Side-chain swaps in a minibinder against UPF0122 protein CVV04_02905

The target is UPF0122 protein CVV04_02905 from Firmicutes bacterium HGW-Firmicutes-9.

Target sequence: MDRLVELGQLMDWYGAFLTERQRSLVRQYAYEDCSLGEIAEREGISRQAVRDAILTAETELKNMESKLNLIETNEKLRVLIEQLDNTQLNEAQKDLLRQIRELVSEEEDGV

Starting binder sequence: MSRRERLRRRLIRQRWLFLRFFLEMLAALLKSDDGDGGEGDDDEDERQREAREIVRRALDYFDEAFDRMERA

Every structure and effect described here comes from computational prediction, not from measurement.

1. The first variant swaps L to K at position 23, in the binder's first helix, and E to D at position 50, in its second. The starting parent sequence has no reliably modelled placement on the target, so neither residue has known partners. Predicted affinity falls. The variant is also unplaced, leaving the cause unclear.

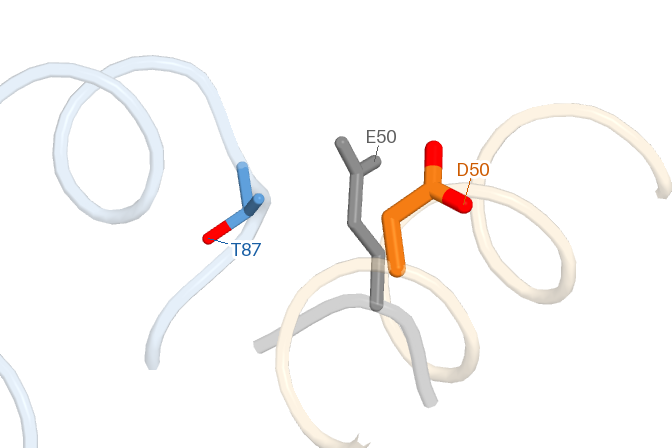
E to D at binder position 50 near target T87, with the old side chain gray, the new one orange and target residues blue. Each close-up shows one of several predicted models, with close polar atoms joined by dashes; a bond that most other predictions lack is treated as absent in the text.

2. Binder L23 and R68, both without assignable contacts, are swapped: L to D at position 23 and R to Q at position 68. Predicted binding is weaker, and the placement stays uncertain. Position 23 may dislike charge of either sign, although neither swap there is tested alone.

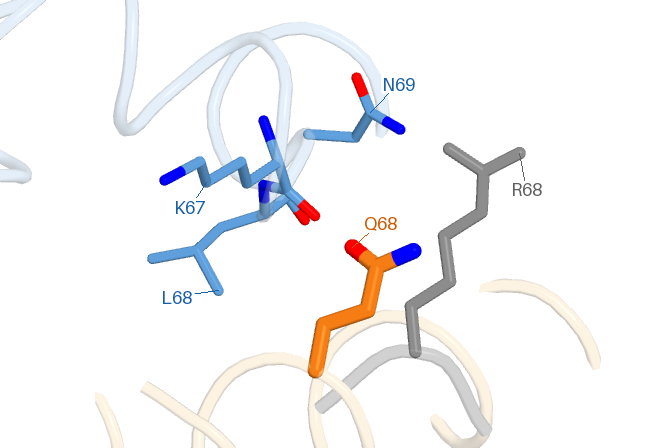
R to Q at binder position 68, with target K67, L68 and N69.

3. W to M at position 16 replaces a first-helix aromatic ring, whose partners are undefined, with a flexible chain. The modelled interaction gets weaker. No dependable contacts emerge, but the broad ring may offer a surface that methionine cannot match.

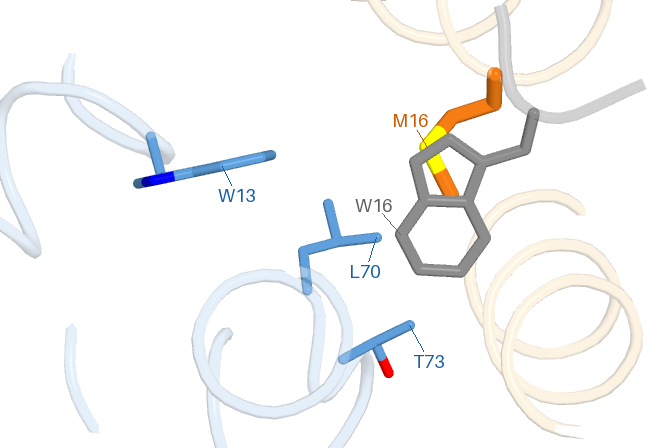
W to M at binder position 16, with target W13, L70 and T73.

4. This variant alters one hydrophobic residue in each helix, L to F at position 19 and I to M at position 54, neither with established partners. It is a poorer predicted binder. With the complex still unresolved, the two effects cannot be separated.

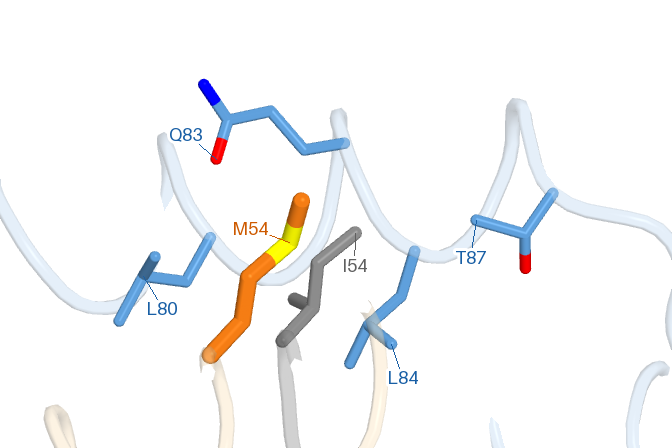
I to M at binder position 54, with target L80, Q83, L84 and T87.

5. E to A at position 5 removes a charge, and A to V at position 51 adds bulk, at sites with no known contacts. Predicted affinity is about the same, and no definite binding arrangement appears. The parent sequence stays.

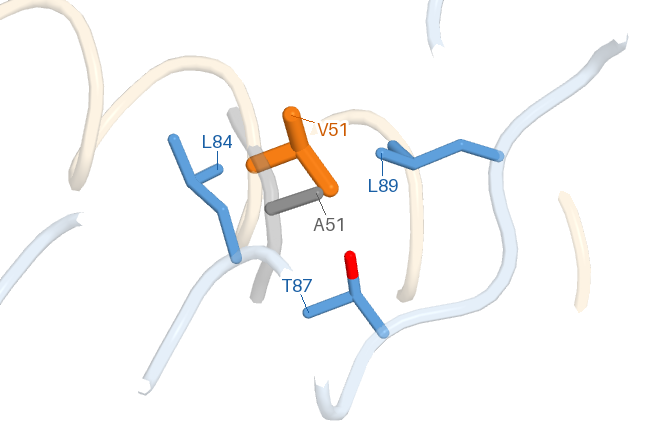
A to V at binder position 51, with target L84, T87 and L89.

6. Two charged residues without defined partners become hydrophobic: R to W at position 4 and E to L at position 50. Predicted binding hardly changes. Extra nonpolar surface here does not settle the binder on the target, and the swaps are dropped.

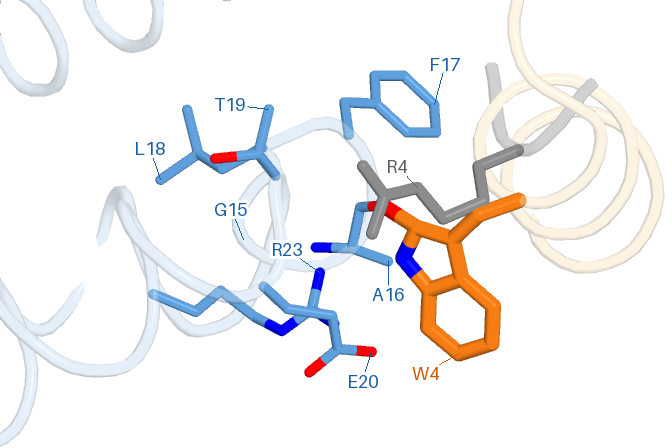
R to W at binder position 4, with target A16, F17, E20 and R23.

7. R to M at position 8 keeps a long side chain but removes its charge, again where contacts are unknown. The modelled interaction holds roughly steady, and the swap is not kept. Since neither complex is well defined, this says little about what the arginine can contribute.

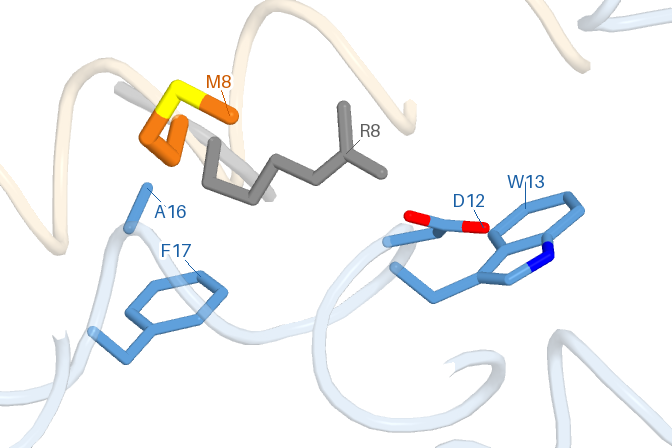
R to M at binder position 8, with target D12, W13, A16 and F17.

8. L to F at position 19 now appears alone, the leucine still having no assigned partners. Predicted affinity decreases. The variant remains unplaced, but the ring may suit this site less well than leucine, which could also account for variant 4.

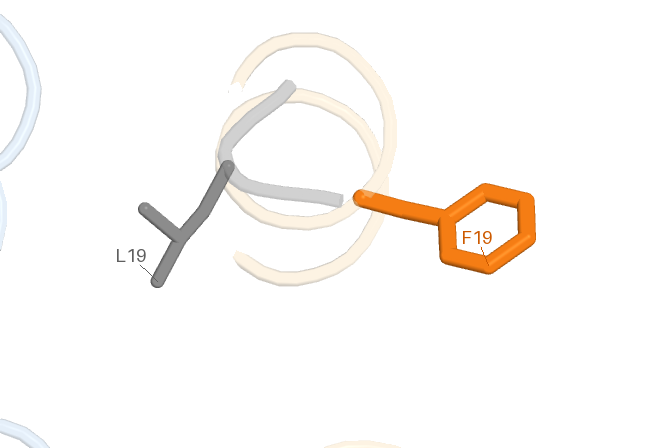
L to F at binder position 19, with the old binder overlaid on the new pose and no target residue close enough to draw.

9. L to E at position 11 puts an acid in place of a first-helix leucine with no known contacts. Predicted affinity rises sharply, and this becomes the parent sequence. The binder now has a defined placement, yet its E11 makes no consistent contact with the target. The benefit is probably indirect: glutamate may steady the helix beside binder R8 and R15, or remove a hydrophobic patch that encouraged competing placements.

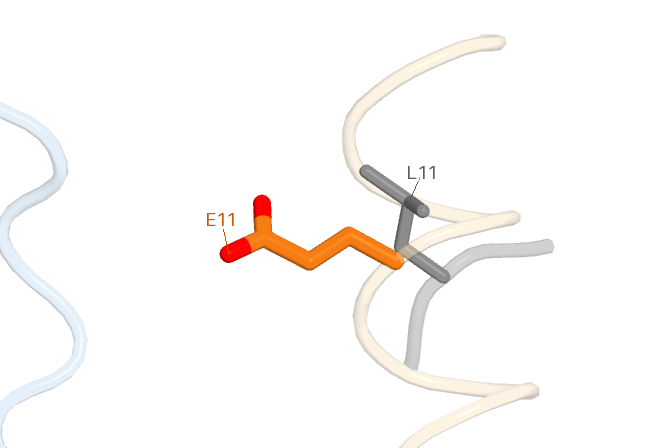
L to E at binder position 11, with no target residue close enough to draw.

10. The swaps are R to Y at position 4 and I to P at position 54. Binder R4 lies against target A16 and the like-charged R23 and forms a salt bridge with E20, while binder I54 rests on target L80, Q83 and L84. Predicted binding is much weaker, and the defined placement is lost. Proline in mid-helix is the likelier cause, since it disrupts backbone hydrogen bonding, although tyrosine may contribute.

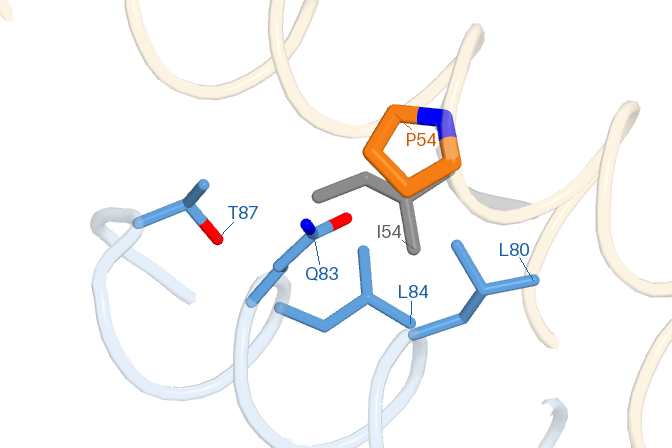
I to P at binder position 54, with target L80, Q83, L84 and T87.

11. R to H at position 4 is paired with E to K at position 5. The arginine bridges to target E20, and the glutamate leans on target F17. Predicted affinity falls. Binder H4 only grazes target A16 and R23, K5 keeps the F17 contact, and binder W16 gains one with target W13. The lost salt bridge or the charge reversal in an already basic helix could be responsible.

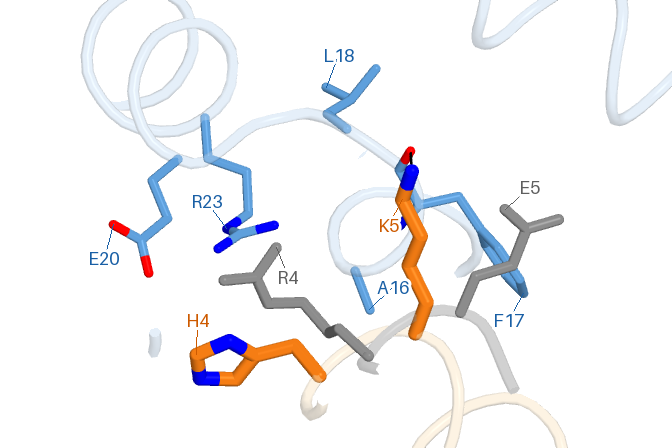
R to H at binder position 4 and E to K at position 5, with target A16, F17, E20 and R23.

12. I to L at position 54 reshapes the side chain lying on target L80, Q83 and L84. Predicted affinity is essentially unchanged, and the parent sequence stays. Leucine keeps Q83 and L84 but misses L80, and binder W16 loses target T73. The site seems to accept either aliphatic shape.

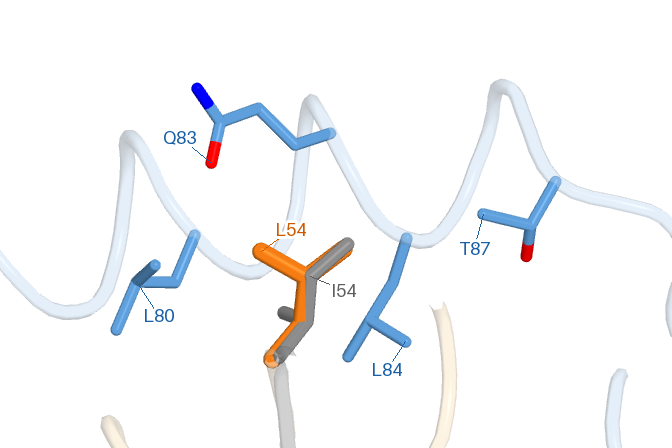
I to L at binder position 54, with target L80, Q83, L84 and T87.

13. This variant carries R to P at position 4 and R to N at position 47. Binder R4 meets target A16, E20 and R23, and binder R47 sits against target Q88. The modelled interaction gets stronger, and both swaps are carried forward. Binder P4 merely brushes target A16, whereas N47 contacts target T87 and Q88 and hydrogen-bonds to the Q88 backbone. A short amide may suit this loop, and proline is usually tolerated near a helix start. Neither swap can be credited alone, but the E20 salt bridge appears dispensable.

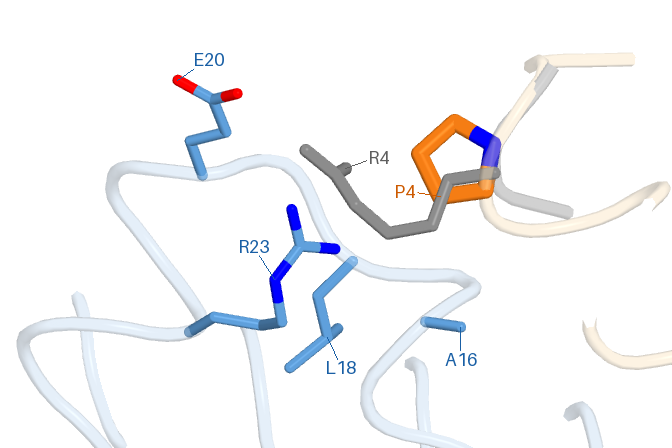
R to P at binder position 4, with target A16, L18, E20 and R23.

14. A to G at position 58 removes a second-helix methyl group in faint contact with target L77 and L80. Predicted affinity increases, giving a new parent sequence. Glycine keeps only a marginal contact with L80, and binder A65 loses target T73. These contacts do not explain the gain, though the smaller residue might let the helix settle differently.

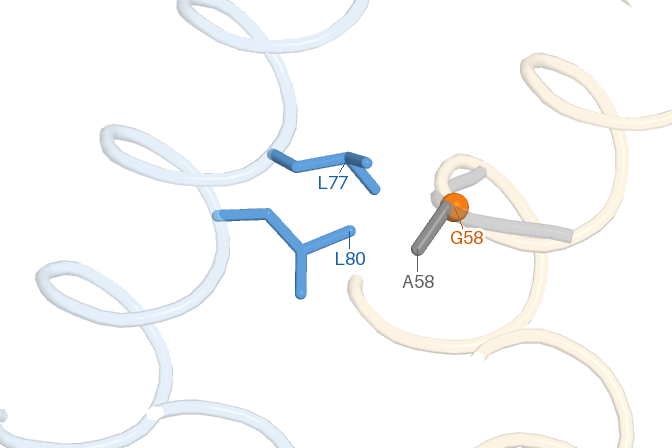
A to G at binder position 58, with target L77 and L80.

15. F to P at position 18 accompanies Y to E at position 61. Binder F18 skims target L103, and binder Y61 lies across target K76 and L80. The variant is a far poorer predicted binder. P18 still skims L103, and E61 forms a salt bridge with K76 but gives up L80. Binder R9 also loses target F17, and binder R68 loses its hydrogen bonds to the backbone of target S66 and K67. Helix distortion, lost aromatic packing or both probably outweigh the new charge pair.

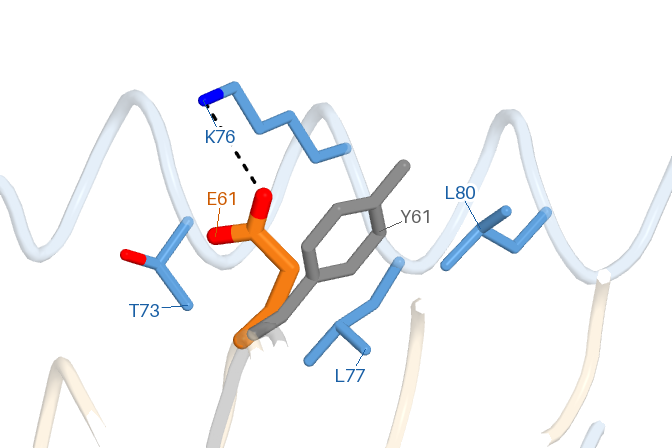
Y to E at binder position 61, with target T73, K76, L77 and L80.

16. The swaps are R to Y at position 8 and A to K at position 51. Binder R8 hydrogen-bonds to the backbone of target D12 and W13 and contacts W13, A16 and F17, while binder A51 sits against target T87. Predicted affinity falls steeply, and the binder no longer has a reliable placement. Tyrosine may be unable to reproduce arginine's hydrogen bonds, or lysine may crowd T87. The similar results of variants 5 and 7, obtained without a defined interface, cannot decide between these readings.

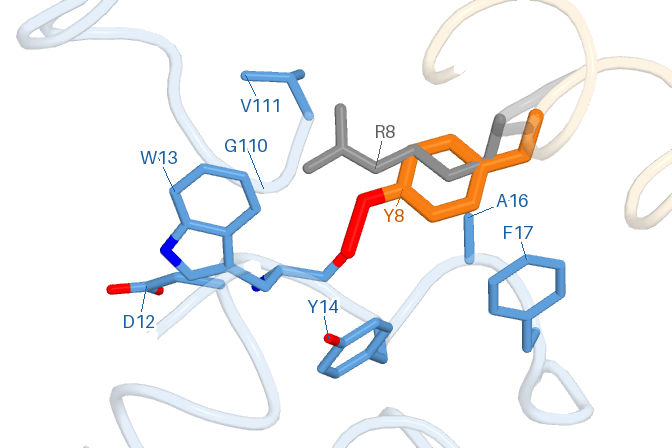
R to Y at binder position 8, with target D12, W13, A16 and F17.

17. F to N at position 22 and M to K at position 25 make the first helix more polar. Binder F22 covers target Q99, I100 and L103, and binder M25 contacts target L96. Predicted binding is stronger, and both swaps are kept. N22 now meets L96 and I100, while K25 only brushes L96. Binder F18 settles more fully onto target L103, and binder L29 loses L96. Removing the bulky ring may permit this repacking, but the two swaps are not separated.

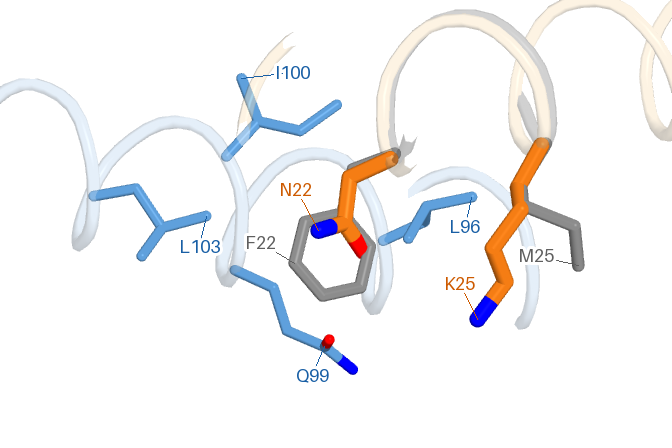
F to N at binder position 22 and M to K at position 25, with target L96, Q99, I100 and L103.

Variant 17 is the best design overall, with a confidently modelled interface and far stronger predicted binding than the start. It carries P4, E11, N22, K25, N47 and G58.

Final binder sequence: MSRPERLRRREIRQRWLFLRFNLEKLAALLKSDDGDGGEGDDDEDENQREAREIVRRGLDYFDEAFDRMERA

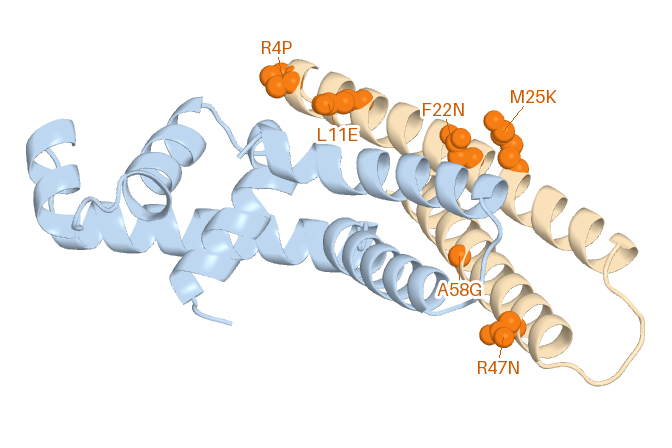
The final complex, with the target pale blue, the binder pale orange and side chains that differ from the start as orange spheres.

Against this target, the predictions favor two helices with a largely hydrophobic contact surface and polar anchors. On the first, binder R8 bonds to the backbone of target D12 and W13 and, like binder R15, pairs with target E107. Binder I12 and W16 cover target W13 and L70, while binder F18 and L19 meet target L103, with L19 also reaching I100 and V104. Binder L26 and L29 extend the surface to target Q93. On the second helix, the models favor an aliphatic residue at position 54 against target L84, and retain aromatic Y61 and F62 against target L80 and L77. Binder Q48 and R68 hydrogen-bond to the target backbone at Q88 and at S66 and K67, respectively. Many of these roles rest on modelled contacts alone.

The predictions also favor glutamate at binder position 11, away from the target, and glycine at 58. Asparagine at 22 and 47 and lysine at 25 have support only from paired swaps. They argue against methionine at 16 and phenylalanine at 19, both judged before the interface was defined. On paired evidence, they also discourage mid-helix proline, charge at 23, an acid at 61, and bulkier residues at 8 and 51 together.